Engineer: The target is a DUF2277 domain-containing protein, with this sequence: MCRNIKTLFNFEPEATEDEIHASALQFVRKLSGFNKPSQANEAAFDRAVAEVAEAARKLLTSLHTHAPARDREAEAEKAKERSRLRFG

The starting nanobody, numbered sequentially along its chain, is: QVQLVESGGGLVRPGGSLRLSCAASGSLIGINTLGWYRQAPGKQRELVARITNYDTTEYADSVKGRFTISRDNAKNAVYLQMNSLKPEDTAVYYCNAERKYGNEANYWGQGTQVTVSS

A model of the two together, with the target as the first chain:
Amino acid sequence: MCRNIKTLFNFEPEATEDEIHASALQFVRKLSGFNKPSQANEAAFDRAVAEVAEAARKLLTSLHTHAPARDREAEAEKAKERSRLRFG
Amino acid sequence: QVQLVESGGGLVRPGGSLRLSCAASGSLIGINTLGWYRQAPGKQRELVARITNYDTTEYADSVKGRFTISRDNAKNAVYLQMNSLKPEDTAVYYCNAERKYGNEANYWGQGTQVTVSS
Repeated sequence: MCRNIKTLFNFEPEATEDEIHASALQFVRKLSGFNKPSQANEAAFDRAVAEVAEAARKLLTSLHTHAPARDREAEAEKAKERSRLRFG
Repeated sequence: QVQLVESGGGLVRPGGSLRLSCAASGSLIGINTLGWYRQAPGKQRELVARITNYDTTEYADSVKGRFTISRDNAKNAVYLQMNSLKPEDTAVYYCNAERKYGNEANYWGQGTQVTVSS
């Protein structure tokens, strides 16, 4: 399970529905303290994930920047190189 | 979009068993339940069984103890094990996937015929 929510804005290719949903799920898990809801809480948990995902989607589609889109693969290679240099 | 394909229907004697399978394809993002419904001629479609993402199950009273819903997430498949079949179980059985929140949707398969007859 990913413990940190990653930046999704201004990447090429754009954030997928999977990535938005996964971020929303991580957020709801963090706030609720539930990794998996009890039966009694399933409806509230699932509604929250859907609502957070929708809010995130609206945010990402409404934002504007003059900065060039970041290349998802190139950014991944930069992160690997920084990690390699820091840890040797 | 979700596409659902049922299989496993057929003709069986009372007391017999069948196992229905439903293969799901496409994006399952936000799908909250998978399930089986059935419709006999001249009757309304009715819930038979459903299962949540957390394996909570619900069954129609008429099938409790005889039918078992299960799923295999690796195969994106849902199953209905039908035991102790009765003539009253004769119907077209439909696989269903439901997104209950956000972009609400219900997806249906084309159905598979189950006939329980002597």

Analyst: Every structure here is a computed model of target and binder together, so the outcomes are predictions rather than measurements.

Engineer: The first round pairs G102M with N103R in CDR3. What happens?

Analyst: The pair makes a better predicted binder and becomes the incumbent. Binder Gly102 only grazes target Ala50, whereas methionine lies along the target's helix at Ala50, Glu51 and Glu54. Binder Asn103 has no consistent partner, but arginine forms salt bridges with target Glu17 and Glu54, while resting against the similarly charged Arg57. Added surface and favorable charge could both help, and this round cannot separate them.

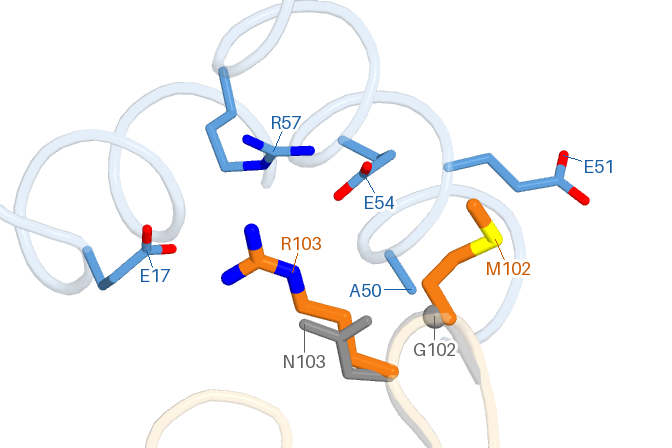
G102M and N103R near target Glu17, Ala50, Glu51, Glu54 and Arg57, with old side chains gray, new ones orange and target residues blue. Only one of the repeated predictions is pictured each time, with dashes for its possible hydrogen bonds; the discussion ignores those that don't recur across predictions.

Engineer: What about T52I, in CDR2?

Analyst: That design is far less likely to bind, by the model, so the incumbent stays. Binder Thr52 hydrogen-bonds to target Glu42, and with isoleucine the nanobody has no reliable placement. Isoleucine keeps threonine's branching but lacks its hydroxyl, which suggests that the carboxylate needs a polar partner here.

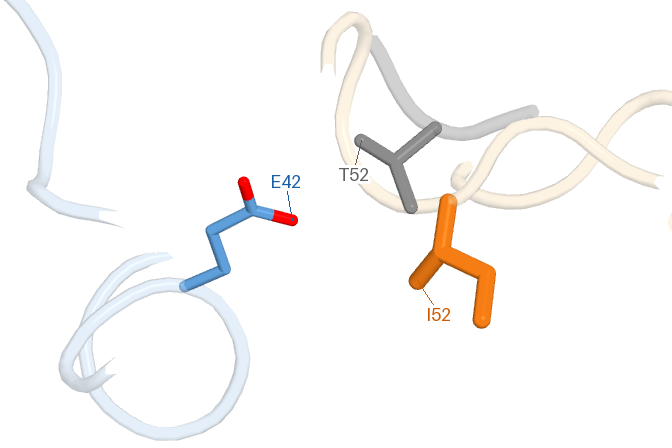
T52I beside target Glu42, with the variant laid onto the earlier design's pose.

Engineer: And the same swap further along that loop, T56I?

Analyst: It gives a poorer predicted binder and is dropped. Binder Thr56 touches target Gln39 and hydrogen-bonds to Glu42. Isoleucine keeps the Gln39 contact but loses the bond, and although binder Thr52 now leans against Glu42, that apparently does not compensate. The glutamate seems best served by both hydroxyls.

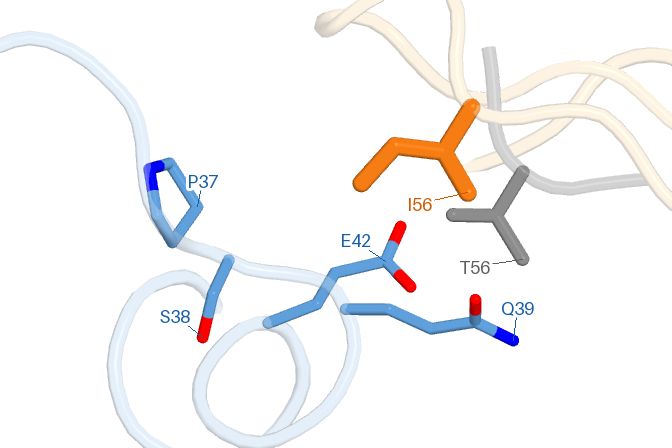
T56I with target Pro37, Ser38, Gln39 and Glu42.

Engineer: Between those threonines is binder Tyr54. How does Y54Q do?

Analyst: The model makes it much less likely to bind, and tyrosine stays. The tyrosine rests against target Lys36 and Pro37 in a loop and Glu42 and Asp46 in a helix, and hydrogen-bonds to Asp46. With glutamine, no dependable arrangement emerges. An amide can hydrogen-bond too, so the broad ring is probably what is missed.

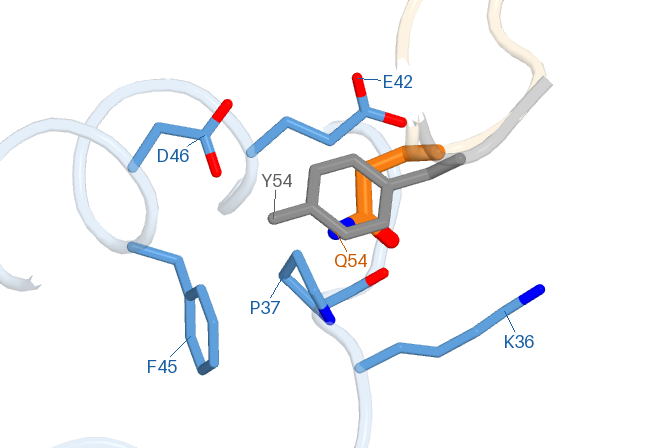
Y54Q laid onto the earlier design's pose, with target Lys36, Pro37, Glu42, Phe45 and Asp46.

Engineer: What does Y54W do at that position?

Analyst: It yields a better predicted binder, which takes over as incumbent. Tryptophan keeps the contacts with target Lys36, Pro37 and Glu42 and still hydrogen-bonds to Asp46, while its packing moves from Asp46 to Phe45. Binder Asn32 loses its own bond to Asp46. The larger ring system, reaching a hydrophobic partner while still offering a donor, plausibly outweighs that loss.

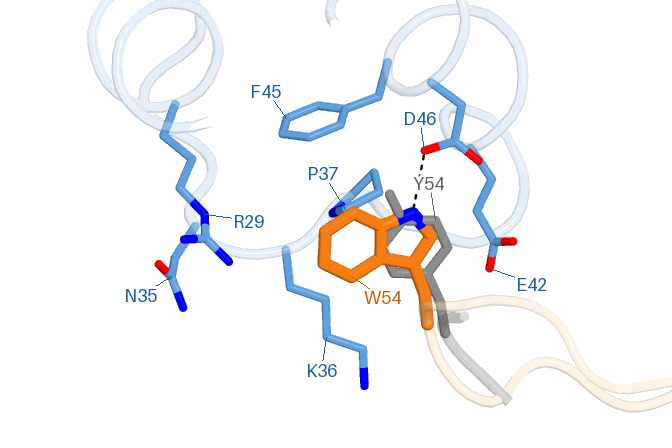
Y54W among target Arg29, Asn35, Lys36, Pro37, Glu42, Phe45 and Asp46.

Engineer: Over in CDR1, what comes of G30V?

Analyst: Binding becomes more likely, by the model, and this is the new incumbent. Glycine hardly reaches target His21, while valine sits against it. Other binder residues gain too: Trp54 meets target Leu25, Arg99 forms a salt bridge with target Glu17, and Tyr101 reaches target Ala50. A compact nonpolar group on the histidine ring may help seat the whole nanobody.

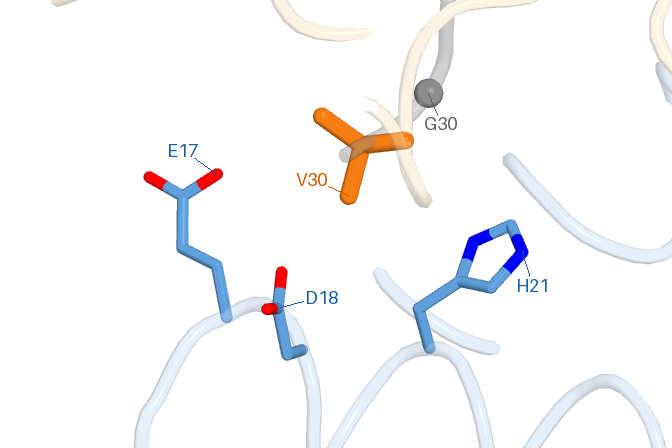
G30V with target Glu17, Asp18 and His21.

Engineer: R103D reverses a charge in CDR3. How does that fare?

Analyst: The result is a poorer predicted binder, so arginine is kept. In the incumbent, binder Arg103 pairs with target Glu17 and lies against Glu54 and Arg57. Aspartate gives up those contacts and puts a negative charge near Glu54. Despite the target's Arg57, this patch appears to prefer a positive partner.

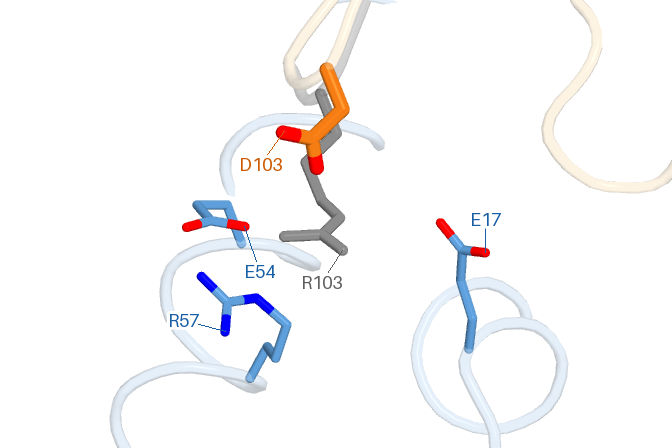
R103D near target Glu17, Glu54 and Arg57.

Engineer: And N53R, in CDR2?

Analyst: It is about as likely to bind as the incumbent, by the model, and is not adopted. Binder Asn53 only brushes target Asp46, and arginine only brushes Asp46 and His21. No salt bridge forms, so simply adding positive charge near an acid seems to achieve little.

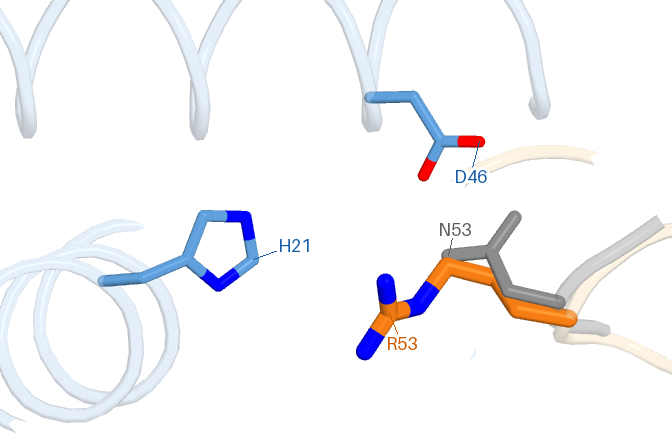
N53R with target His21 and Asp46.

Engineer: The next round combines S27D in CDR1 with W54Q in CDR2. What is the verdict?

Analyst: This is a far poorer predicted binder, and neither swap is retained. The nanobody docks differently. Binder Ser27 hydrogen-bonds to target Asp18, but Asp27 forms a salt bridge with target Arg47 instead. Binder Gln54 abandons the tryptophan's site, touching target Glu17 and hydrogen-bonding to the backbone of Ala15 and Glu17. Losing the ring is a likely cause, given Y54Q, although an acid facing Asp18 could also disfavor the original arrangement.

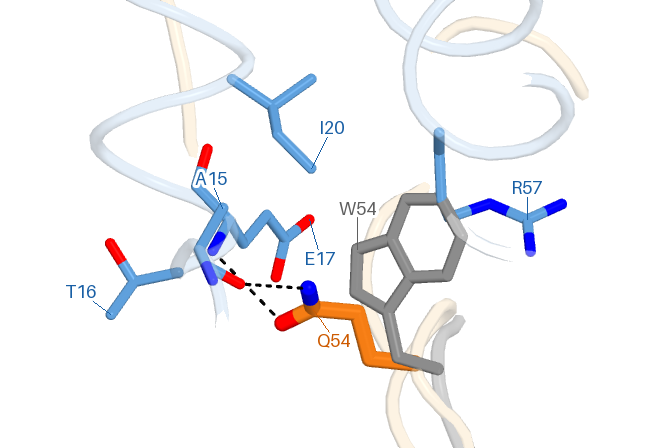
W54Q with target Ala15, Thr16, Glu17, Ile20 and Arg57, with the old binder laid onto the new pose.

Engineer: How about S27Y together with M102W?

Analyst: By the model, the pair is less likely to bind, and the incumbent stands. Binder Tyr27 only skims target Asp18, losing serine's hydrogen bond. Binder Trp102 touches target Glu17, His21, Ala50 and Glu54 and hydrogen-bonds to Glu54, but leaves methionine's Glu51 contact. The pose shifts, separating binder Ile29, Arg99 and Tyr101 from target Asp18, Glu17 and Ala50, respectively. The added bulk may displace useful contacts, though neither swap can be singled out.

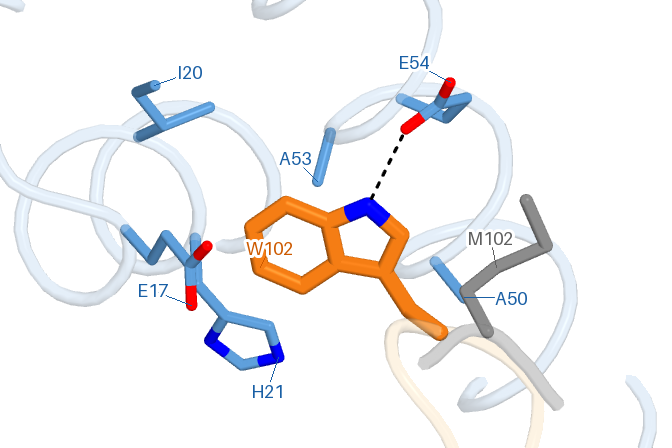
M102W with target Glu17, Ile20, His21, Ala50, Ala53 and Glu54, with the old binder laid onto the new pose.

Engineer: What does the model make of W54M?

Analyst: It predicts a much poorer binder, so tryptophan remains. Binder Trp54 spans target Leu25, Lys36, Pro37, Glu42 and Phe45 and bonds to Asp46, whereas the methionine variant has no trustworthy placement. Glutamine offers hydrogen bonding and methionine offers hydrophobicity, but only tyrosine and tryptophan suit the site. I infer that it favors a flat ring, perhaps together with a donor.

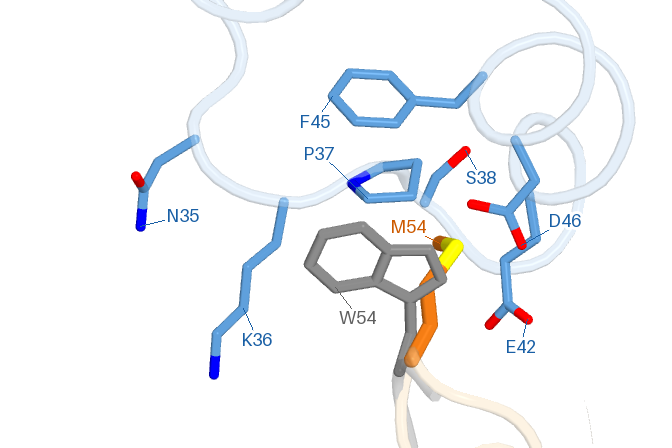
W54M laid onto the earlier design's pose, with target Asn35, Lys36, Pro37, Ser38, Glu42, Phe45 and Asp46.

Engineer: Now take V30P in CDR1 with Y101N in CDR3.

Analyst: Together they leave the nanobody far less likely to bind, by the model, and both are discarded. Binder Pro30 makes only glancing contact with target His21, where valine sits firmly. Binder Asn101 still touches target Arg47 and Ala50 but loses tyrosine's contact with Asp46. The salt bridge from binder Arg99 to target Glu17 also disappears. Both positions lose packing, so either or both could be responsible.

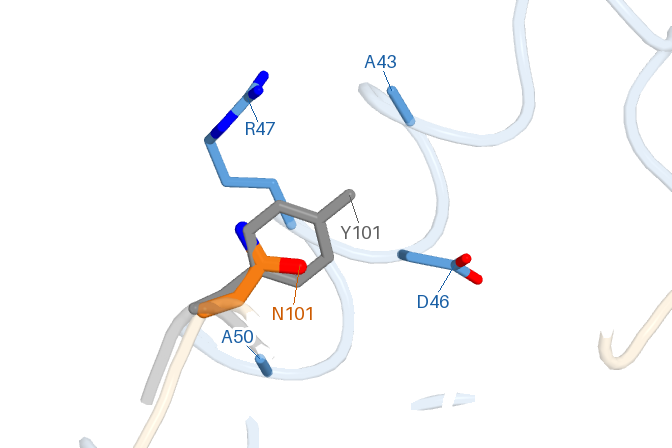
Y101N with target Ala43, Asp46, Arg47 and Ala50.

Engineer: T52I comes up again, now with Trp54 and Val30 in the binder. How does it go?

Analyst: Again it is a far poorer predicted binder, and threonine stays. The hydroxyl that bonds to target Glu42 is gone, and the model cannot place the nanobody with confidence. The added packing elsewhere apparently does not replace that interaction, though isoleucine's extra bulk may also matter.

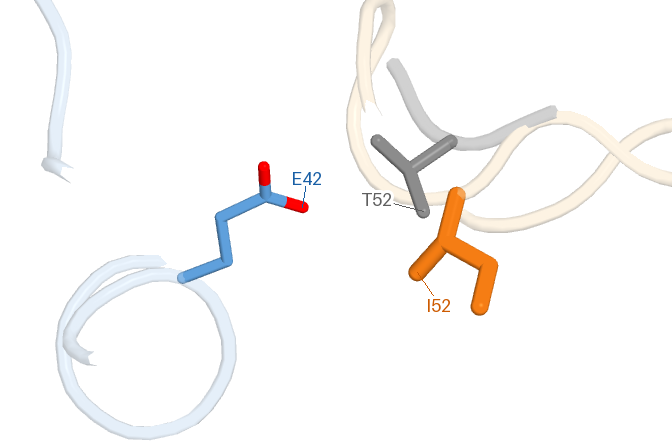
T52I and target Glu42, with the variant laid onto the earlier design's pose.

Engineer: What about V30Q and N32R, both in CDR1?

Analyst: The incumbent holds, because this design is much less likely to bind, by the model. Binder Val30 rests on target His21, and binder Asn32 lightly touches target Asp46. The variant has no convincing pose, so there are no new contacts to explain the result. Longer polar side chains might crowd this spot, but their effects cannot be separated.

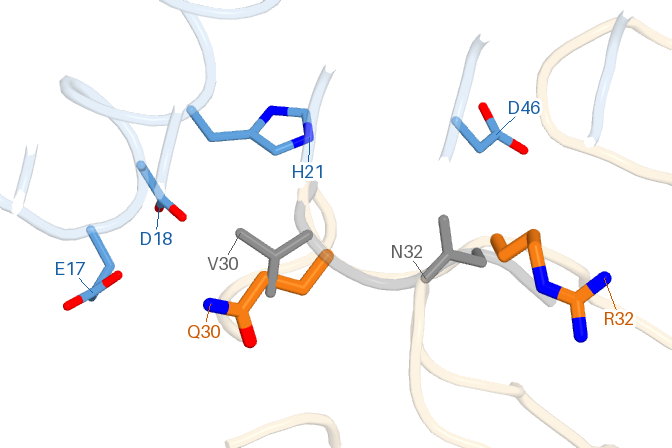
V30Q and N32R with target Glu17, Asp18, His21 and Asp46.

Engineer: And V30N on its own?

Analyst: That makes a poorer predicted binder, and valine is retained. Asparagine merely grazes target Glu17 and His21. Binder Arg103 gains a salt bridge to target Glu54, but binder Arg99 loses its bridge to Glu17. Asparagine is close to valine in size, so its polarity or shape probably fits the histidine less well.

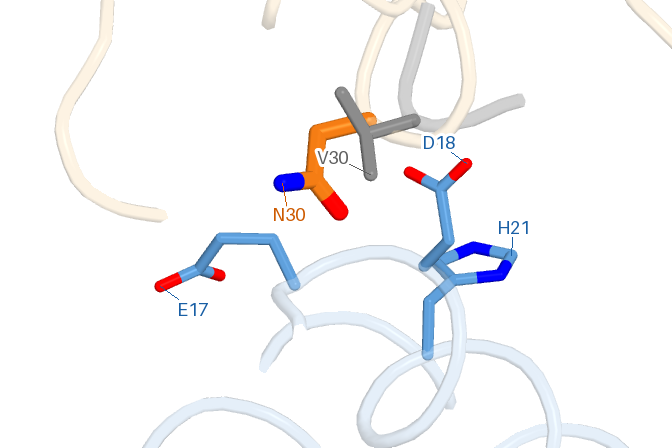
V30N beside target Glu17, Asp18 and His21.

Engineer: How does V30I compare?

Analyst: It is a comparable predicted binder, and the incumbent keeps its valine. Isoleucine preserves the contact with target His21 and also reaches Glu17, with no evident benefit. Either branched, nonpolar side chain seems to supply what glycine and asparagine lack.

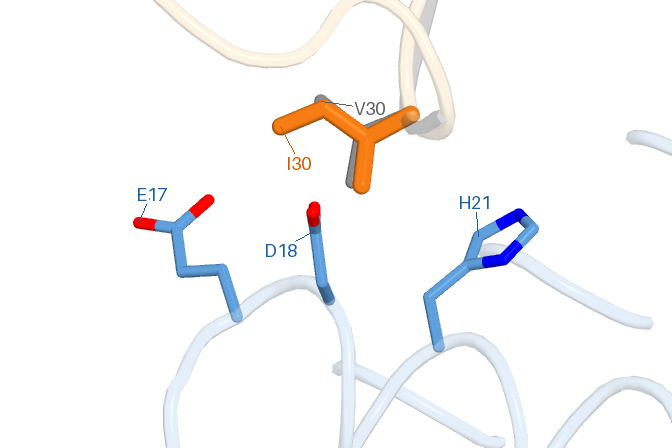
V30I beside target Glu17, Asp18 and His21.

Engineer: What happens with Y101Q, in CDR3?

Analyst: Binding is far less likely, by the model, so tyrosine stays. Glutamine touches the same target residues, Asp46, Arg47 and Ala50. Binder Asn32 regains its hydrogen bond to target Asp46, while binder Met102 loses contact with target Glu51. These modest changes do not explain so large a drop. Perhaps a rigid ring covers the helix better than a flexible amide can.

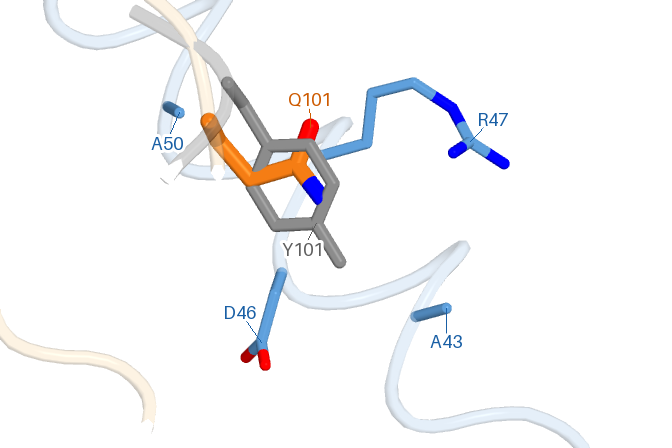
Y101Q with target Ala43, Asp46, Arg47 and Ala50.

Engineer: Which design comes out best overall?

Analyst: The one carrying G30V, Y54W, G102M and N103R. It is a far better predicted binder than the start, with a moderately confident modelled interface. Its sequence is: QVQLVESGGGLVRPGGSLRLSCAASGSLIVINTLGWYRQAPGKQRELVARITNWDTTEYADSVKGRFTISRDNAKNAVYLQMNSLKPEDTAVYYCNAERKYMREANYWGQGTQVTVSS

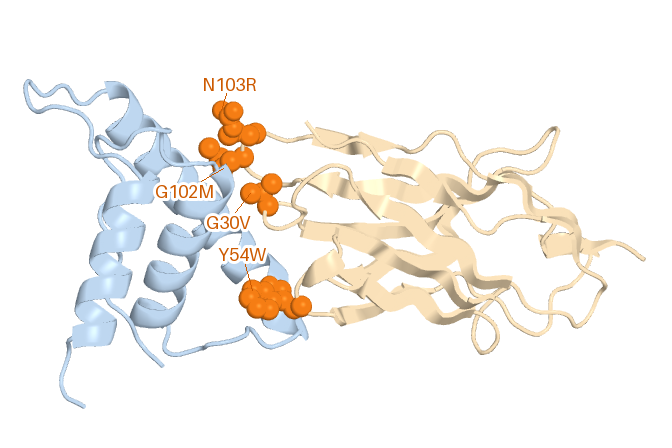
The whole final complex, with the target pale blue, the binder pale orange and side chains that differ from the start as orange spheres.

Engineer: So what does this target want from a binder?

Analyst: In CDR2, the predictions favor a large aromatic at binder position 54, with tryptophan ahead of tyrosine, reaching target Pro37 and Phe45 and bonding to Asp46. They favor flanking threonines at 52 and 56 for target Glu42, with 52 the more sensitive. In CDR1, they favor valine or isoleucine at 30 against target His21, alongside binder Ser27 and Ile29 at target Asp18, though those two are never changed alone.

In CDR3, they favor tyrosine at 101 over target Asp46, Arg47 and Ala50, and arginine at 103, which joins binder Arg99 at target Glu17. Methionine at 102 follows the helix, but its own contribution is not isolated.

The predictions argue against replacing either aromatic with a flexible side chain, trading the threonines for isoleucine, or putting asparagine at 30 or an acid at 103. They also caution against new contacts that come at the cost of the established pose.